Design review of a minibinder against a Streptomyces NUDIX hydrolase

The target is a NUDIX hydrolase from Streptomyces, possibly one domain of it.

Target sequence: MTSRQTWVHLLVWRPVEPARPLDVSRAWPRVLQVAGGGAPAPPGVILRPDESIRAAAGRIASALGLRPPTLPRVLAVDQRPAEGDCPEELSLIVDGGWLADDVPVACTCGQHPWSWTPVAELGRLALVHALRALMVGQPPPALWNGTPFRLATDPDPDSEPVPEPAPDPDPDPDPGHRPAP

Starting binder: DEKKFFSKQKFYLLILLVYIKYMIKKFKKKGDDSSLEFFEKEKDELKKKLDKNMSDDDSKEFLKKMIKKIKKRLSKEYSSEFDNLVDDFGLD

This is the structural model for those sequences.
Amino acid sequence: MTSRQTWVHLLVWRPVEPARPLDVSRAWPRVLQVAGGGAPAPPGVILRPDESIRAAAGRIASALGLRPPTLPRVLAVDQRPAEGDCPEELSLIVDGGWLADDVPVACTCGQHPWSWTPVAELGRLALVHALRALMVGQPPPALWNGTPFRLATDPDPDSEPVPEPAPDPDPDPDPGHRPAP
Amino acid sequence: DEKKFFSKQKFYLLILLVYIKYMIKKFKKKGDDSSLEFFEKEKDELKKKLDKNMSDDDSKEFLKKMIKKIKKRLSKEYSSEFDNLVDDFGLD
Repeated sequence: MTSRQTWVHLLVWRPVEPARPLDVSRAWPRVLQVAGGGAPAPPGVILRPDESIRAAAGRIASALGLRPPTLPRVLAVDQRPAEGDCPEELSLIVDGGWLADDVPVACTCGQHPWSWTPVAELGRLALVHALRALMVGQPPPALWNGTPFRLATDPDPDSEPVPEPAPDPDPDPDPGHRPAP
Repeated sequence: DEKKFFSKQKFYLLILLVYIKYMIKKFKKKGDDSSLEFFEKEKDELKKKLDKNMSDDDSKEFLKKMIKKIKKRLSKEYSSEFDNLVDDFGLD
């Protein structure tokens, strides 16, 4: 079975305080999700052959009655292993921007209501990582089912970019298998 | 100072909450009632803290304590995954 799918999801969110949308000290924002028969998820499409991430994000935005993002930013990349009948997915979570409370979202599909999920009720780690990347300004993390996987040279996500990879101070990466130089 | 109107510790609490929910789902599938009881208790404790407006220092101490408890509970099967998750927090 070779039916791996690439998904693009648009993260659309509502801050409690539009004057300071990144300020979560007083309240958590809400995230737009579709309640369509399975677990809730942000609006998304399967990426078509030869389709750019920007074009896919535009298709999602159009379905919501929103302006397409001109420079969509990838906030997280999540590899989701196959489970049951669901094929393996590569999920790209893209910044869809934020909306003030008085800006409506139209659903052109008509099948299921959109819901505004408080961040504390999200069930997908990848969405929380995407929000953190957005608000802290970090590079998009690479995730395995919502959990970061680290390479030996990955920098601390809270630190400034490291211009040189630091040597690993930890034990040998392969202590039982040392090839000769 | 624009970075100071957001709290990274609140995001770490949230990440941990979602991870605990994920583990609860796994232990329900396995029928591991002891682990399920532990993680359900930790979920409830974490939700209470998430609803409070704790200082960054109090959040950091709570995170360190909860991470330590979870590490002691997790089998080797999950330890690397959890270490990768919490190492991003940059706690002492």

All structures and outcomes here were computed rather than measured, so every statement about binding rests on a predicted interface score.

The first mutant was Y19->L, in the binder's first helix, where the tyrosine lay against target L125. It was far inferior to the starting design by the score. No reliable pose emerged, so contacts could not show why, although leucine lacks tyrosine's reach and flat ring.

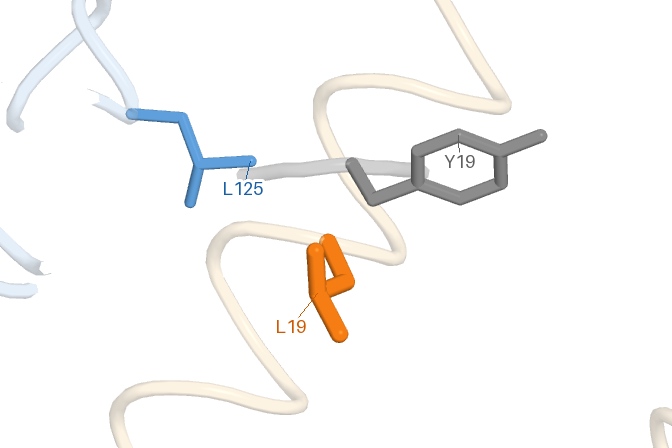
Y19->L near target L125, with the old side chain gray, the new one orange and target residues blue. Throughout, dashed lines are the polar contacts of just the one model drawn; the text follows the consensus of the predictions, so the two can differ.

Next came L14->G/F89->Q. Binder L14 sat against target W28, V119 and V128, while F89, in the fourth helix, had no steady target contact. The predicted loss was large, and the binder could not be placed with confidence. Glycine may have emptied a hydrophobic site and loosened the helix, or losing F89 may have disturbed the fold.

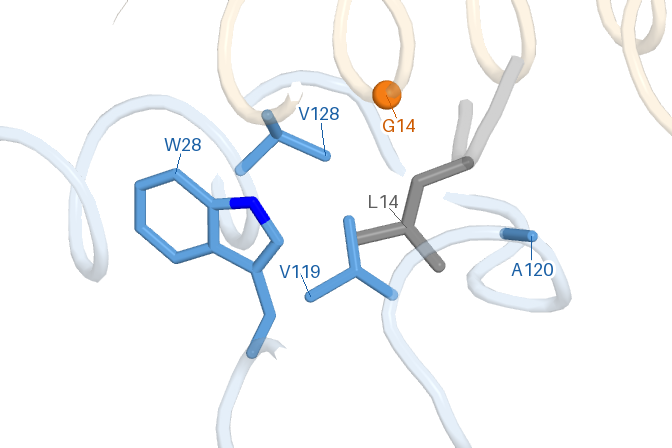
L14->G beside target W28, V119, A120 and V128.

In F11->A/L17->I, both in the first helix, the phenylalanine had covered target W28, L131, R132 and M135, and the leucine had grazed A120. The modelled interaction got weaker. I17 behaved like leucine, but A11 reached only W28 and R132, and nearby binder residues lost contacts too. Alanine was probably too small for this broad patch, though it was not tested alone.

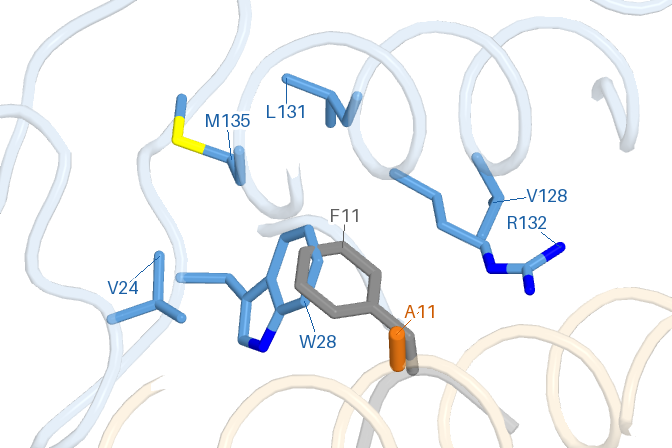
F11->A among target V24, W28, V128, L131, R132 and M135.

Y12->Q replaced a first-helix tyrosine that leaned on target R132 and hydrogen-bonded to it. This mutant was superior by the score and became the best design so far. Q12 only brushed R132, so the contacts did not explain the gain; a flexible polar side chain may simply have been easier to accommodate there.

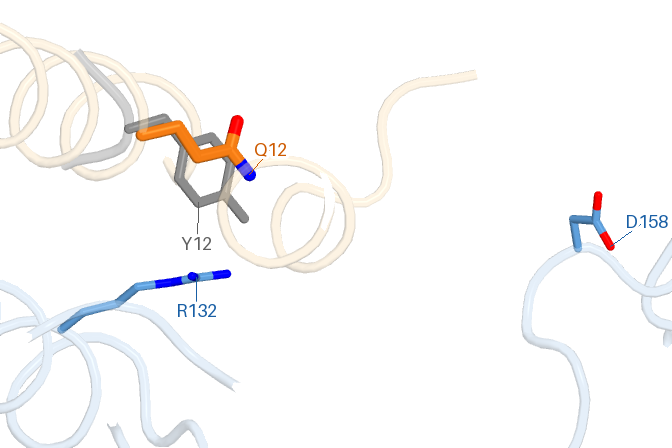
Y12->Q with target R132 and D158.

On that background, L14->P changed the leucine resting on target W28, V119 and V128. A large predicted gain followed, and the proline was kept. It touched the same residues, while binder F11 reached V24, Q12 hydrogen-bonded to R132 and K21 bonded to the backbone of L122; binder E81 left T147. Proline usually disrupts helices, but near the start of this one its compact ring may have let the neighbours seat better.

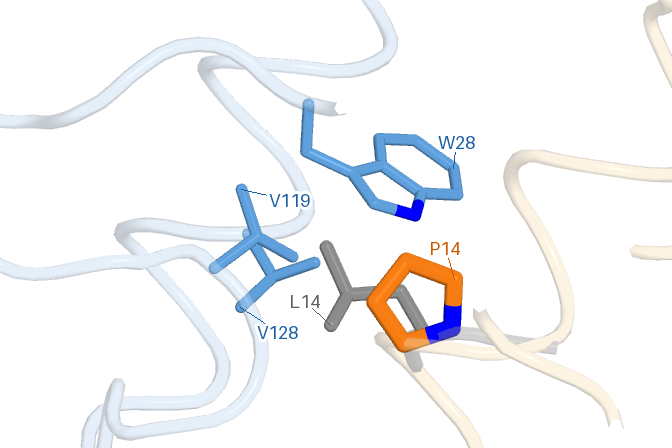
L14->P at target W28, V119 and V128, with the old binder laid onto the new pose.

S7->M/D88->N altered a loop serine with no lasting target contact and a fourth-helix aspartate that formed a salt bridge with target R132 and touched P148. The modelled interaction got stronger, and both substitutions were carried forward. In a shifted pose, M7 grazed V24, and N88 stayed on P148 while hydrogen-bonding to R132. Binder Q12, V18 and E81 gained packing, and P14 left V128. The benefit may have come from the repositioning, and neither substitution could be credited alone.

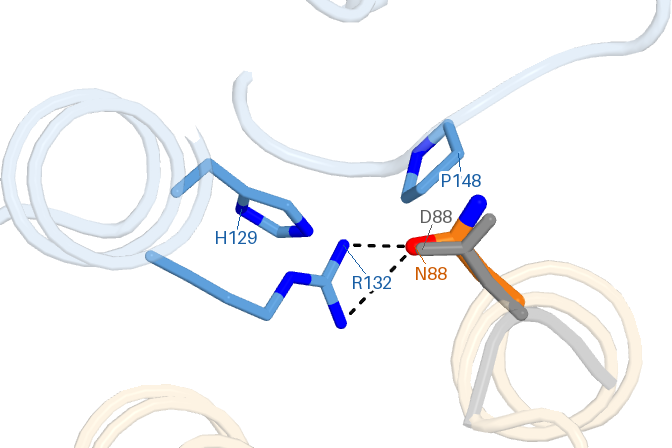
D88->N near target H129, R132 and P148, with the old binder laid onto the new pose.

K10->R exchanged a first-helix lysine that hydrogen-bonded to the backbone of target V24 and lay against V24 and W28. The score was essentially unchanged, and lysine stayed. Arginine kept the bond and packed against S25 and W28, suggesting that either long, basic side chain could serve this target loop.

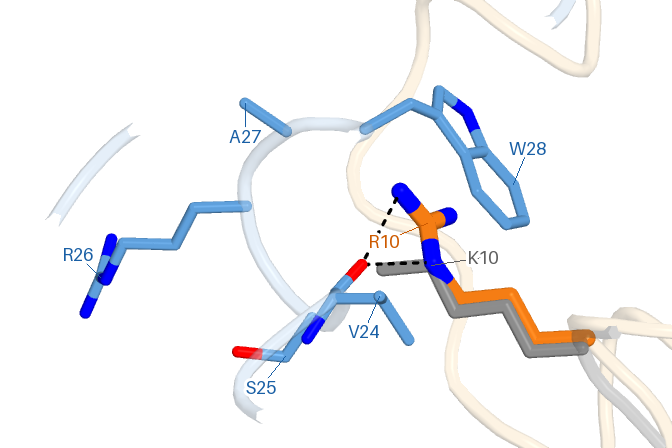
K10->R along target residues V24 to W28, with the old binder laid onto the new pose.

K47->F, in the second helix, replaced the lysine that paired with target E121. The modelled interaction became much weaker. F47 scarcely reached A120, the pose moved, binder Q12 came off R132, and binder L50 lost its backbone hydrogen bond to W28. The salt bridge, which phenylalanine cannot form, probably helped hold the binder in register.

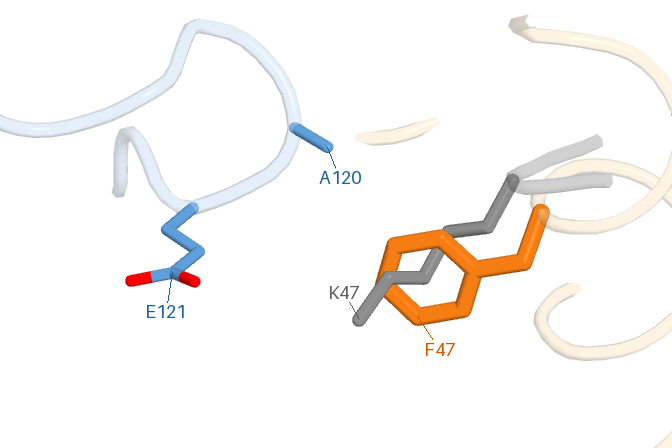
K47->F beside target A120 and E121.

F11->M/S35->N combined a change to the phenylalanine on target V24, W28, R132, M135 and V136 with one at a second-helix serine that had no regular target contact. The pair gave a predicted gain and became the best design so far. M11 retained those partners and added L131, while N35 stayed off the interface. Binder M7 and K10 engaged S25 and P14 regained V128, although Y19 left L125. Flexible methionine plausibly fitted the uneven patch better than a rigid ring, but its effect was not isolated.

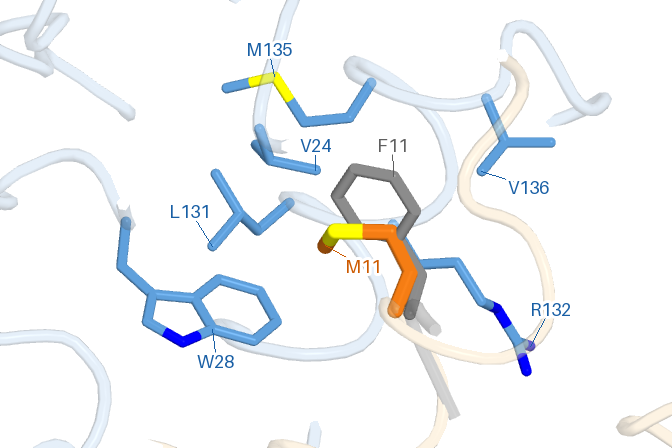
F11->M among target V24, W28, L131, R132, M135 and V136.

P14->L/N53->D changed the proline on target W28, V119 and V128, along with a loop asparagine that lay on R26 and hydrogen-bonded to the backbone of S25 and R26. It proved far inferior by the score. L14 kept the proline's partners, but D53 merely skimmed S25, and binder M7, K10 and M11 lost contacts with V24 or S25. Aspartate lacks asparagine's side-chain hydrogen-bond donor, which may have mattered, though the leucine could also have been responsible.

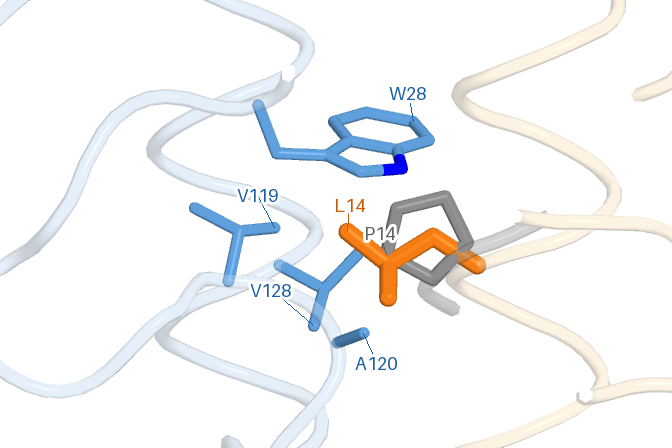
P14->L with target W28, V119, A120 and V128.

N88->W replaced the asparagine that hydrogen-bonded to target R132 and touched P148. The result was a predicted loss. Tryptophan packed on P141 and P148 but gave up the bond, and binder K8 came close to the like-charged R132. The added hydrophobic contact apparently did not make up for poorer polar surroundings at that arginine.

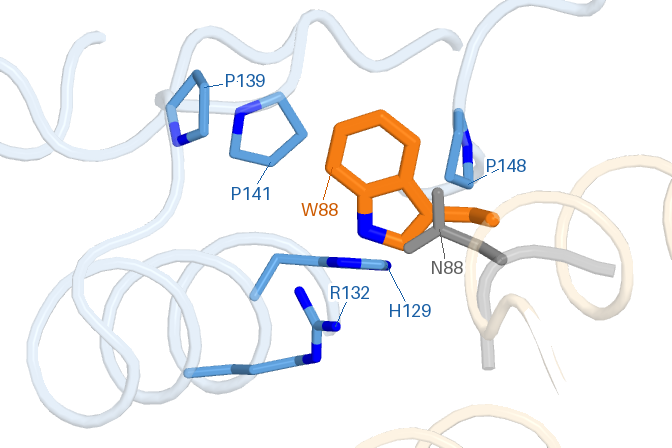
N88->W near target H129, R132, P139, P141 and P148.

M7->Q/M11->A substituted the methionine on target V24 and S25 and the one spanning V24, W28, L131, R132, M135 and V136. The modelled interaction weakened sharply. The pose shifted, Q7 held no steady contact, A11 made only a backbone hydrogen bond to W28, and binder K10 lost its hold on V24 and W28. As with the earlier alanine mutant, lost hydrophobic bulk was the likely cause, although Q7 may have contributed.

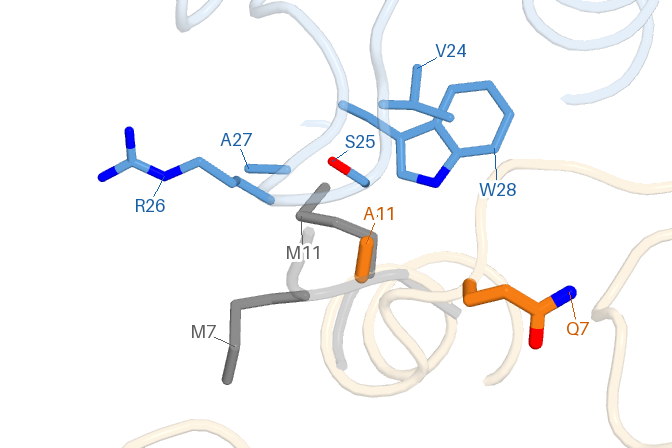
M7->Q/M11->A by target residues V24 to W28, with the old binder laid onto the new pose.

K8->F changed a first-helix lysine in glancing contact with target V136 and Q138. The score held about level, and the substitution was not kept. F8 packed on V136 while binder N88 let go of R132 and P148, so the changes may have offset each other.

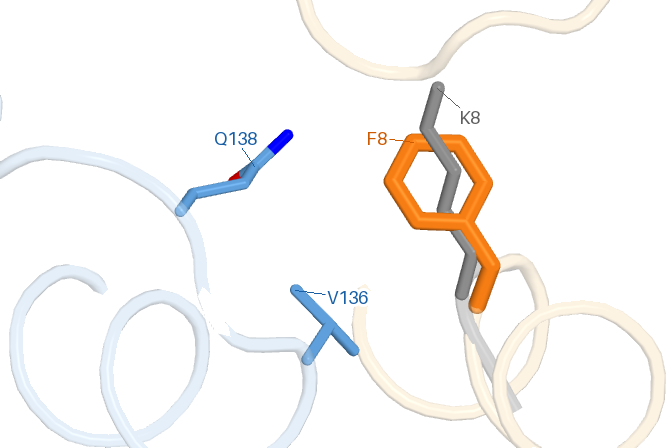
K8->F beside target V136 and Q138.

N84->A/N88->D involved the fourth helix, where N84 lightly touched target T147, P148 and R150, and N88 bonded to R132 and rested on P148. There was no clear predicted change, so both asparagines remained. A84 packed on R150, and D88 restored the salt bridge to R132 while staying on P148. A neutral or an acidic partner for the arginine seemed acceptable.

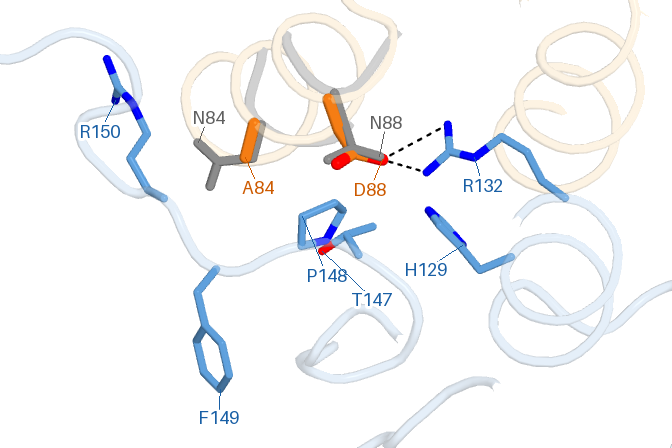
N84->A/N88->D with target H129, R132 and T147 to R150.

In I15->F/L50->H, the first-helix isoleucine had touched target V128, H129 and R132. The second-helix leucine had packed on W28 and A120 and made a backbone hydrogen bond to W28. This mutant scored as far inferior. In a displaced pose, F15 traded H129 for W28, H50 had no stable contact, and binder M7 and K10 lost contacts with the V24 loop. Either the bulkier ring at 15 or the more polar side chain at 50 could have upset the fit around W28.

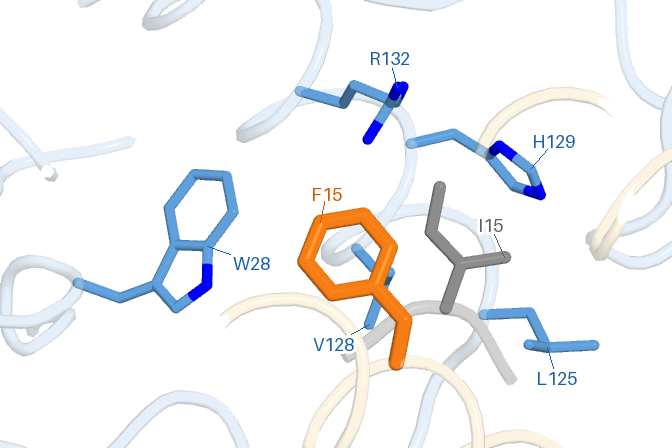
I15->F among target W28, L125, V128, H129 and R132.

P14->L was then made alone, again replacing the proline on target W28, V119 and V128. The predicted loss was large. Leucine kept those contacts and added A120, yet binder M7 lost S25 and M11 lost V24 and M135. Leucine therefore sufficed for a large loss without N53->D, and proline's advantage probably lay in how it positioned its neighbours.

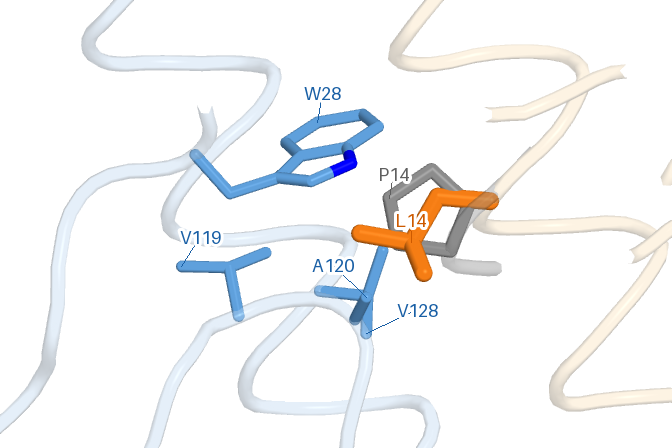
P14->L alone, beside target W28, V119, A120 and V128.

L17->K/F89->I changed a leucine resting on target A120 and a phenylalanine that just reached R132. The modelled interaction was much weaker, and no trustworthy pose remained to explain it. A charge may have been unwelcome against A120, or F89 may have supported the binder's fold, since both mutants that replaced it lacked a reliable pose.

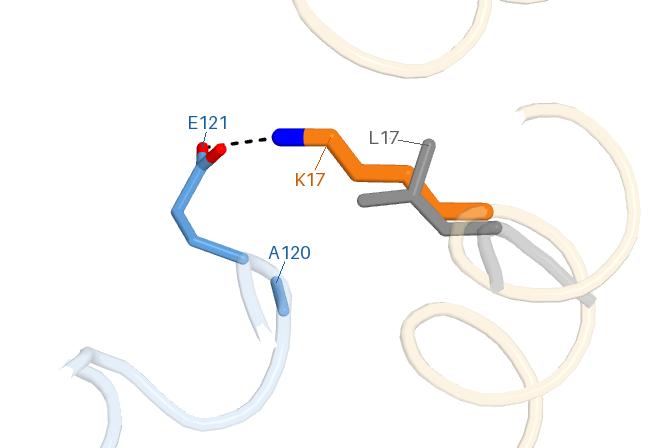
L17->K near target A120 and E121.

The best design overall carried S7->M/F11->M/Y12->Q/L14->P/S35->N/D88->N. It was far superior to the start by the score, with a confidently predicted interface.

Final binder: DEKKFFMKQKMQLPILLVYIKYMIKKFKKKGDDSNLEFFEKEKDELKKKLDKNMSDDDSKEFLKKMIKKIKKRLSKEYSSEFDNLVDNFGLD

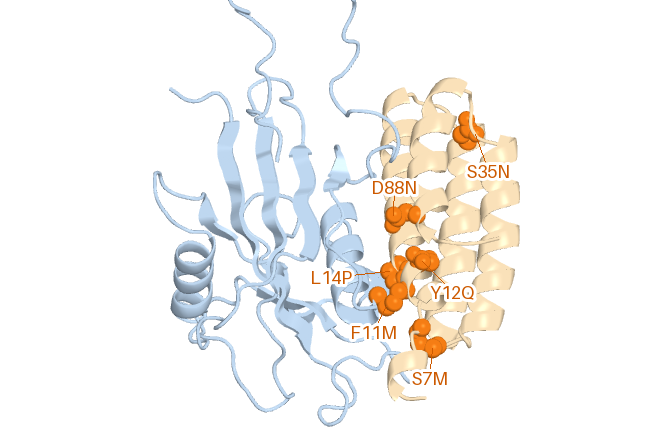
The final complex, with the target pale blue, the binder pale orange and side chains that differ from the start shown as orange spheres.

The predictions favored a hydrophobic binder face over target W28, V119, V128 and M135, with methionine at 11, proline at 14, and I15, L17, V18 and L50 retained. Around it, they favored designs with M7, a long basic residue at 10 and N53 along the target's V24 to R26 loop, K21 bonding to the backbone of A120 and L122, and K47 opposite E121. Target R132 was best served by modest polar side chains, glutamine at 12 and asparagine or aspartate at 88.

The predictions argued against leucine at 14 or 19, phenylalanine at 47 and tryptophan at 88. Alanine at 11, glycine at 14, phenylalanine at 15, lysine at 17, histidine at 50 and replacement of F89 also looked unfavorable, although each was seen only alongside another substitution.